The target was Phage Tail Protein X from Bacillota.

Target sequence: MKKYTTVQGDMWDSIAYAQLGNADYADKLMNANLQYREYYIFPAGIVLNLPEITGRVSDGMPPWKQVGG

Starting nanobody sequence: QVQLVESGGGLVQAGGTLKLSCAASGSVSGIVRMAWYRQAPGKQRELVASIYPNGSTFYADSVKGRFTISKDNAENTLYLRMNSLKPEDTAVYYCKALQDVSNYIPSYWGQGTQVTVSS

Modelled complex:
Amino acid sequence: MKKYTTVQGDMWDSIAYAQLGNADYADKLMNANLQYREYYIFPAGIVLNLPEITGRVSDGMPPWKQVGG
Amino acid sequence: QVQLVESGGGLVQAGGTLKLSCAASGSVSGIVRMAWYRQAPGKQRELVASIYPNGSTFYADSVKGRFTISKDNAENTLYLRMNSLKPEDTAVYYCKALQDVSNYIPSYWGQGTQVTVSS
């Protein structure tokens, strides 16, 4: 399981972008780290679990983004 | 469940200004993040800006200094003021909300509003 240690000023969005490849994964990151869900701007030193992202960007795809539609 | 309805999109000339709105309704307690995303034809969806309950904001580099995200907590309405619009800003703009329901944080999406910037 991959881990990430925050730096001062990290946000869910910036971590998802830098570590998971897309800020769209902020919800996946938050759901993998529910104990920290009250953070909005991180201090340095918080250890987060990085969820595994499959090769499909559209896993759990919103209704507005459908293949063939 | 949270319902999100975007409005305010349209056709505007380059250099122009638009203000998008996203009205949140339904069970709106526990919203812990709201954001604007956009998707141009043939491109991957991208984050534009996000806002947290304490007022902290995050902006994509491509829109910093031109766009401003804000939220009216009394109205549960998210805004995006877009200044100095460029043709590259042409996209469908989507509102997203994350809601803390104790054992997980589901996300909800609006249906989108089209913004078209003519050169």

All structures and binding effects described here were computed, not measured.

## Step 1: Y52M/N54A/L98H

Y52M/N54A/L98H was predicted to bind more weakly than the starting nanobody, which remained the baseline. In the binder's CDR2, Y52 had packed against target M11, W12 and Y40 and hydrogen-bonded to target D13, while N54 touched target Y40. In CDR3, L98 had rested on target D27 and M30. The variant could not be placed reliably, but losing tyrosine's ring and hydroxyl plausibly contributed.

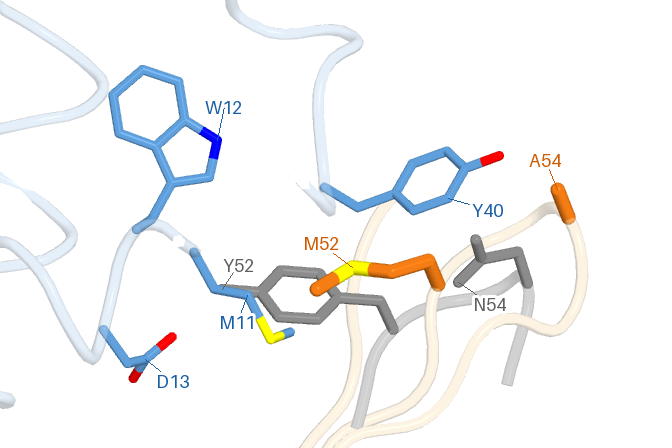
Y52M and N54A near target M11, W12, D13 and Y40, with old side chains gray, new ones orange and target residues blue. Only one of the repeated predictions is pictured each time, with dashes for its possible hydrogen bonds; the text counts only contacts that most of the models share.

## Step 2: R33V/Y52E/L98Q

With R33V/Y52E/L98Q, predicted affinity decreased sharply. The mutations removed the salt bridge from CDR1 residue R33 to target D13 and again replaced binder Y52 and L98. No dependable binding geometry emerged, though a glutamate near that aspartate would be expected to repel it.

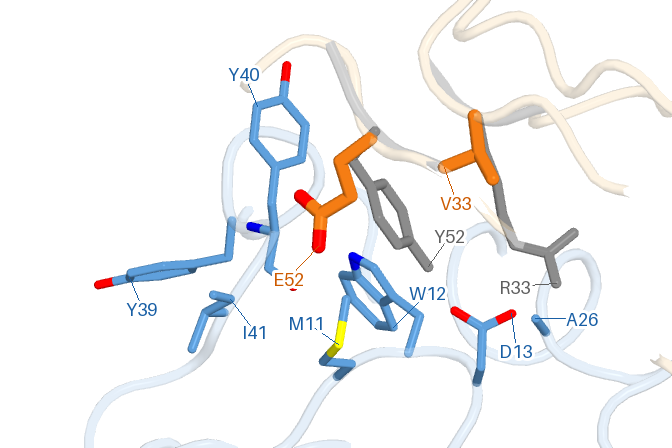
Y52E and R33V, overlaid on the baseline pose, with target residues including M11, W12, D13 and Y40.

## Step 3: R33Y/S56A/F58L

R33Y/S56A/F58L was predicted to bind much more tightly and became the baseline. Binder Y33 replaced the salt bridge to target D13 with a hydrogen bond and packing. In CDR2, A56 kept the contact with target I41, while L58 stayed on target D13 and S14 but left M11.

Binder Y52 also gained hydrogen bonds to the backbone of target W12 and D13, although binder K96 lost its salt bridge to target D27. A closer fit around target D13 may explain the gain, but no mutation could be credited alone.

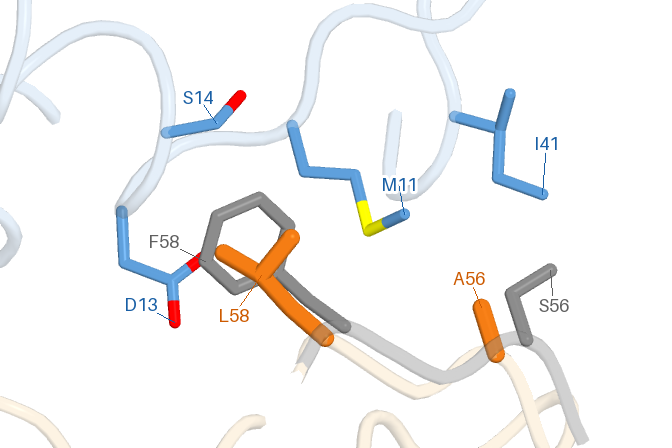
F58L and S56A with target M11, D13, S14 and I41.

## Step 4: Y33T/L58I

Y33T/L58I was predicted to destabilize the complex greatly and was dropped. Both original binder residues had contacted target D13, and the variant's position was uncertain. Threonine retains a hydroxyl but is probably too short to reach as tyrosine did, and isoleucine's branching may also have fitted poorly.

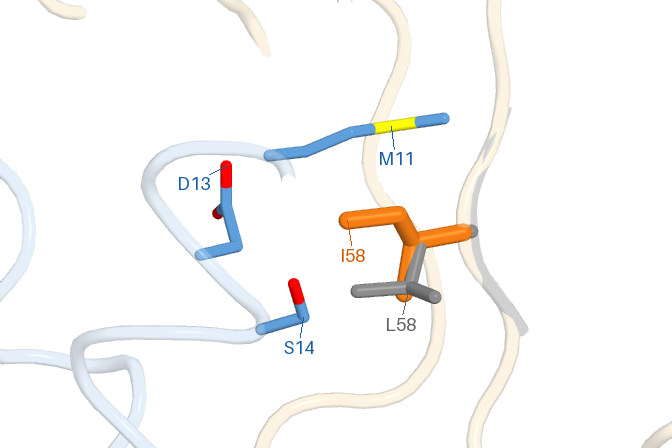
L58I beside target M11, D13 and S14.

## Step 5: P53V/V101L

Computed binding went up with P53V/V101L, and both mutations were carried forward. In CDR2, V53 packed against target Y40 as proline had, while CDR3 position 101 made no lasting contact before or after. Binder V32 gained contact with target Y40, and framework R45 with target G60 and M61, though binder S102 lost a backbone hydrogen bond to target R37. Removing the rigid proline may have let the loops settle around target Y40.

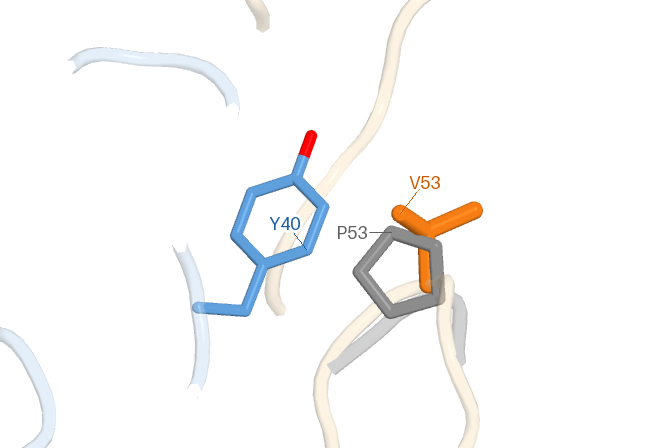
P53V next to target Y40.

## Step 6: D100R/S102M/Y104F

The CDR3 mutations D100R/S102M/Y104F were predicted to be very harmful. Binder D100 had formed a salt bridge with target R37, and arginine put a positive charge there instead. Repulsion probably outweighed its new salt bridge to target E38 and hydrogen bond to target Y40. Binder M102 only grazed the target, and F104 kept the contact with target N31, against which binder I105 stopped packing.

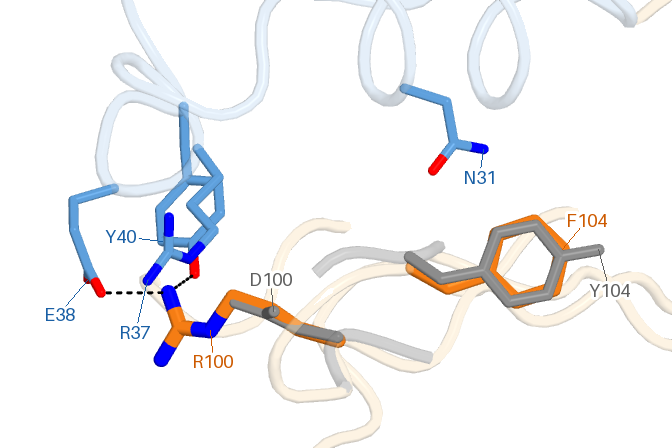
D100R and Y104F with target N31, R37, E38 and Y40.

## Step 7: Y33G/V53P/N103Y

Y33G/V53P/N103Y decreased predicted affinity steeply and gave no trustworthy model of the complex. Glycine removed the binder side chain that had engaged target D13, and proline reversed part of step 5. Binder N103 had only brushed target L34, so the other mutations seemed likelier causes.

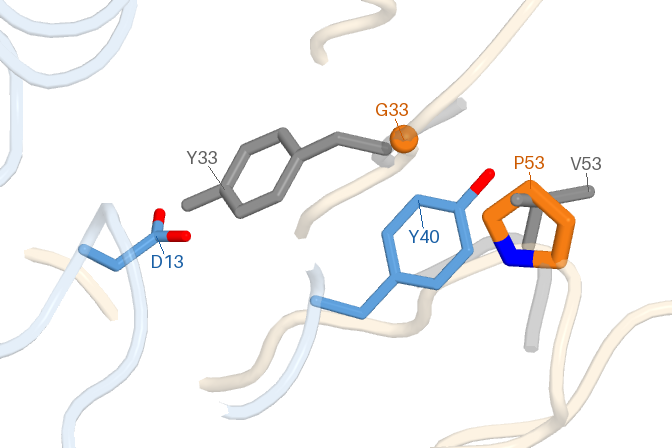
V53P and Y33G with target D13 and Y40.

## Step 8: V32S/Y52W/N54S

V32S/Y52W/N54S was predicted to bind far more weakly. Binder W52 packed against target W12, M30 and Y40 but lacked tyrosine's hydrogen bonds to target W12 and D13. Binder S54 still touched target Y40, whereas S32 hardly reached it. This suggested that an aromatic ring alone was not enough at binder position 52.

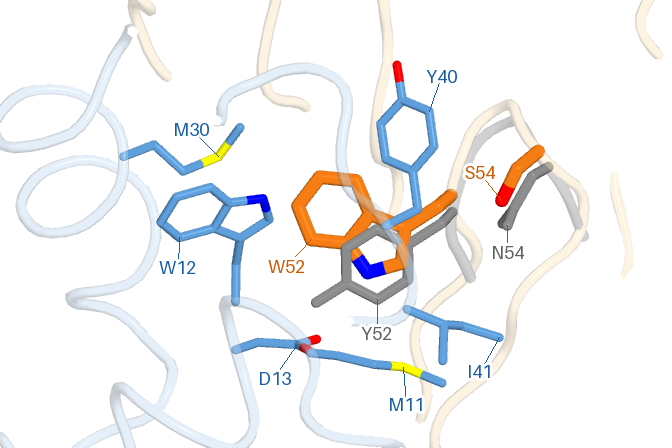
Y52W and N54S among target M11, W12, D13, M30, Y40 and I41.

## Step 9: V32I/A56S/S102G

Computed binding went down with V32I/A56S/S102G. Binder I32 reached target M30 as well as Y40, S56 stayed on target I41, and G102 remained peripheral. These contacts did not explain the decline, although packing was lost elsewhere, between binder D100 and target R37 and between binder I105 and target N31.

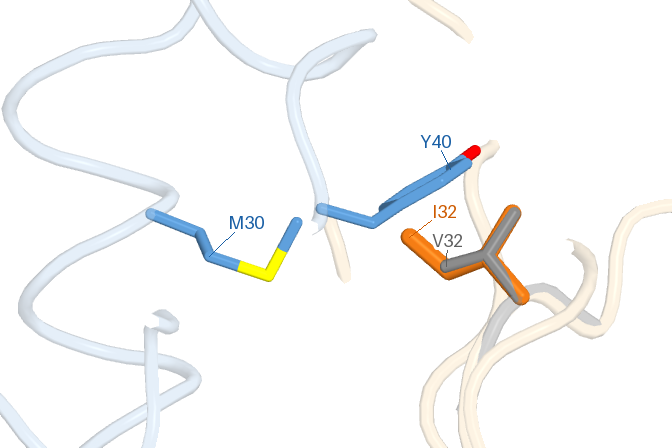
V32I with target M30 and Y40.

## Step 10: Y33L/L58M/Y104F

Y33L/L58M/Y104F was predicted to destabilize the complex severely. Binder L33 scarcely met target D13 and offered no side-chain hydrogen bond. Binder M58 spread from target S14 onto M11 and D13, and F104 stayed against target N31. Because those positions kept or gained contacts, losing binder Y33 was the most plausible cause.

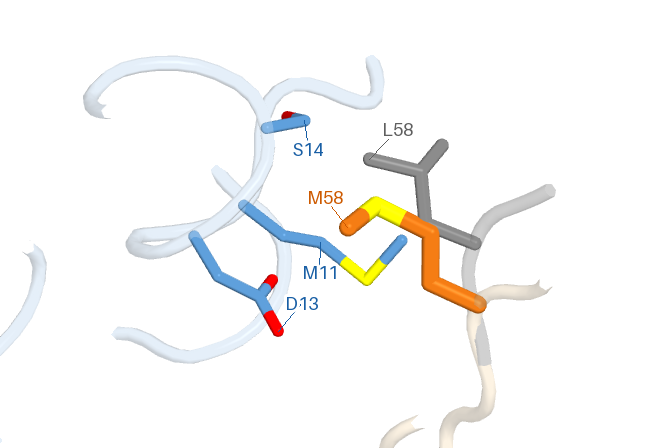
L58M beside target M11, D13 and S14.

## Step 11: A56V/Y104T/I105S

Predicted affinity decreased greatly with A56V/Y104T/I105S. In the baseline, binder I105 had covered target M30, N31 and L34, with Y104 on target N31 and A56 on target I41. The variant's contacts could not be established, but small polar residues would probably cover this partly hydrophobic surface around target M30 and L34 poorly.

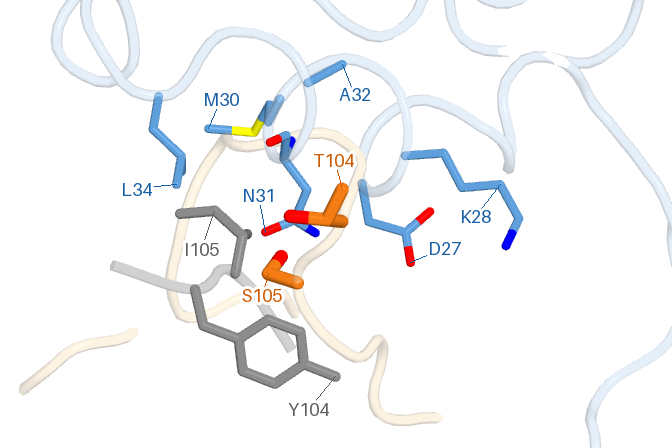
I105S and Y104T, overlaid on the baseline pose, with target residues including M30, N31 and L34.

## Step 12: K96N/S102G/N103D

K96N/S102G/N103D was predicted to stabilize the complex and became the new baseline. Binder N96 gave up lysine's hydrogen bond to the backbone of target D24, while G102 and D103 remained at the margin near target L34. Framework R45 also lost its contacts with target G60 and M61. The contacts did not account for the improvement, which may have reflected the shape or charge of CDR3.

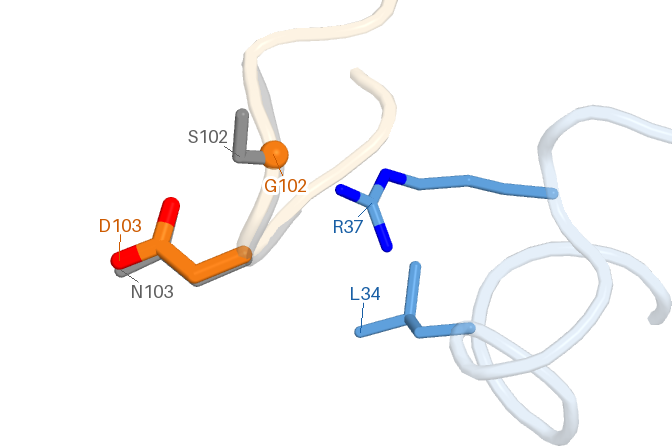
S102G and N103D near target L34 and R37.

## Step 13: V53I/I105F

V53I/I105F was predicted to bind much more weakly than the new baseline. Binder I53 stayed on target Y40, and F105 kept isoleucine's contacts while extending to target R37. Binder D100 stopped packing against that arginine, so the larger ring may have crowded the pair, although the two mutations were not separated.

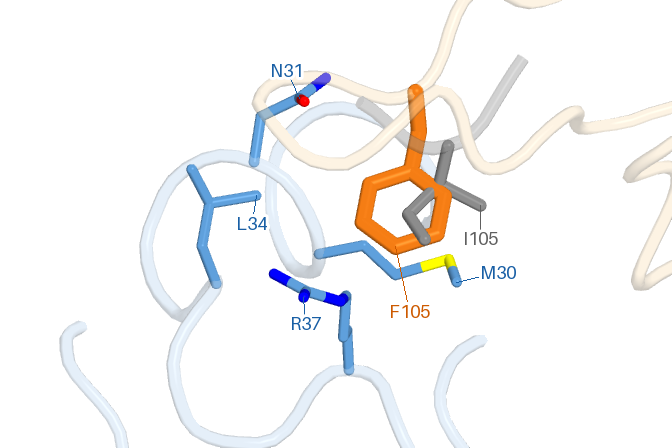
I105F with target M30, N31, L34 and R37.

## Step 14: Y33F/N54T/I105S

With Y33F/N54T/I105S, computed binding went down sharply, and the binder's placement was unresolved. Phenylalanine lacks the hydroxyl with which binder Y33 could bond to target D13, and serine lacks the bulk that had covered target M30 and L34. Either loss could have mattered, as could the threonine introduced beside target Y40.

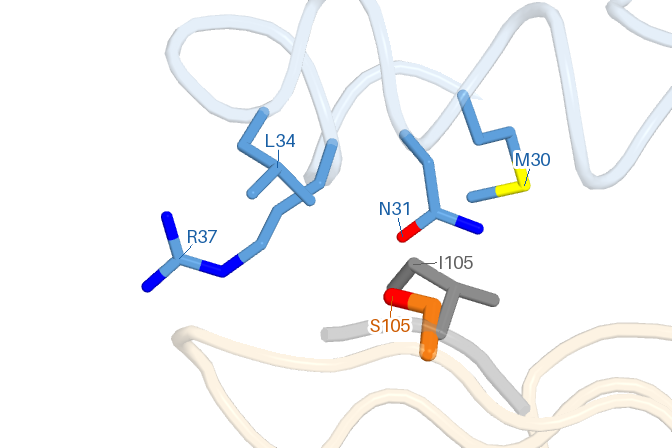
I105S, overlaid on the baseline pose, with target M30, N31, L34 and R37.

## Step 15: S50F/G102R/I105R

S50F/G102R/I105R was predicted to be highly harmful. Binder S50 had hydrogen-bonded to target D13, which a bulky phenylalanine side chain cannot do. The new CDR3 arginines may also have been repelled by target R37 or suited target L34 poorly, but no reliable structure was available to check this.

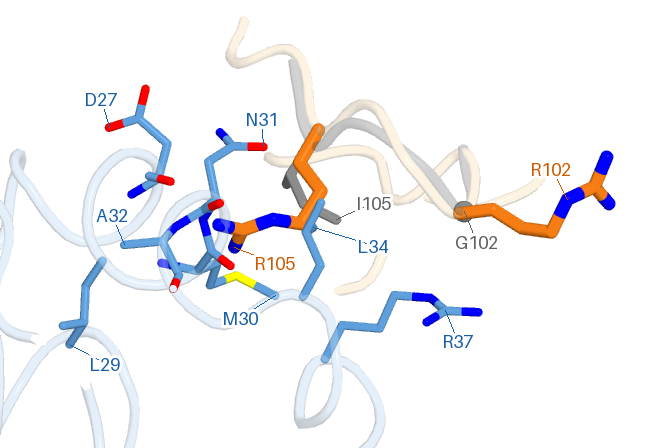
I105R and G102R, overlaid on the baseline pose, with target residues including M30, N31, L34 and R37.

## Step 16: Y33H/T57S/L98P

Y33H/T57S/L98P caused a large decrease in predicted affinity and left the binding geometry in doubt. Binder L98 had lain against target A26 and D27, whereas T57 had only skimmed target M11. Proline may have distorted CDR3, and histidine may have been too short to reproduce tyrosine's bond to target D13.

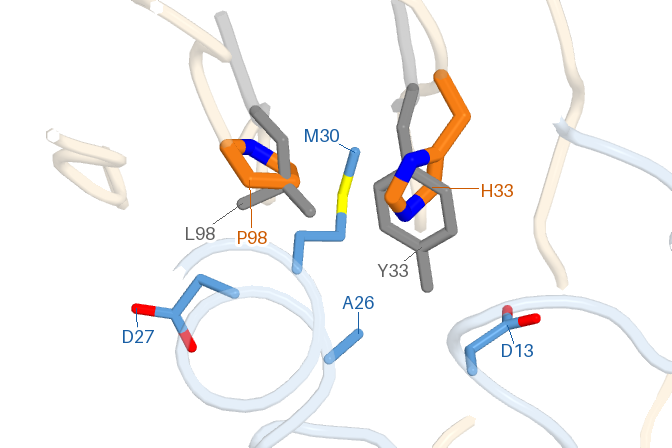
L98P and Y33H, overlaid on the baseline pose, with target D13, A26, D27 and M30.

## Step 17: Y52G/V53L/G102N

Y52G/V53L/G102N was predicted to bind far more weakly, with no well-defined complex. Glycine removed all the side-chain packing and hydrogen bonding of binder Y52 at target M11, W12, D13 and Y40. That probably mattered more than the conservative mutation at binder position 53 or the peripheral one at 102.

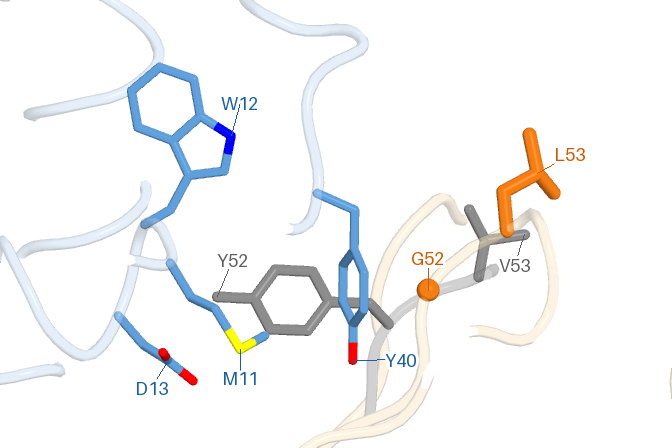
Y52G and V53L with target M11, W12, D13 and Y40.

## Final design and target preferences

The best design came from step 12. It carried R33Y/P53V/S56A/F58L/K96N/V101L/S102G/N103D and was predicted to bind much more tightly than the starting nanobody, with a confidently modelled interface.

Final sequence: QVQLVESGGGLVQAGGTLKLSCAASGSVSGIVYMAWYRQAPGKQRELVASIYVNGATLYADSVKGRFTISKDNAENTLYLRMNSLKPEDTAVYYCNALQDLGDYIPSYWGQGTQVTVSS

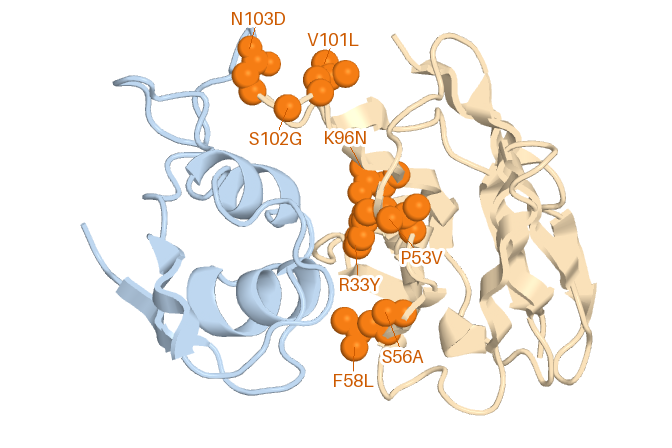
The final complex, with the target pale blue, the binder pale orange and side chains that differ from the start as orange spheres.

The predictions favored surrounding target D13 with neutral hydroxyl groups from binder Y33, S50 and Y52, with the Y52 ring also lying against target M11, W12 and Y40. Modestly sized side chains completed this region: binder V32, V53 and N54 on target Y40, A56 on target I41, and L58 on target S14.

In CDR3, they favored aliphatic residues, with L98 against target A26 and D27 and I105 against target M30, N31 and L34, together with an acidic D100 facing target R37. Framework Y37 and R45, which were never varied, provided polar contacts around target D24.

Because mutations always came in groups, these preferences remained inferences. The predictions disfavored variants that replaced binder Y33 or Y52, put positive charge near target R37, placed a polar residue or proline at binder position 98, or made position 105 polar or aromatic, even when new contacts appeared.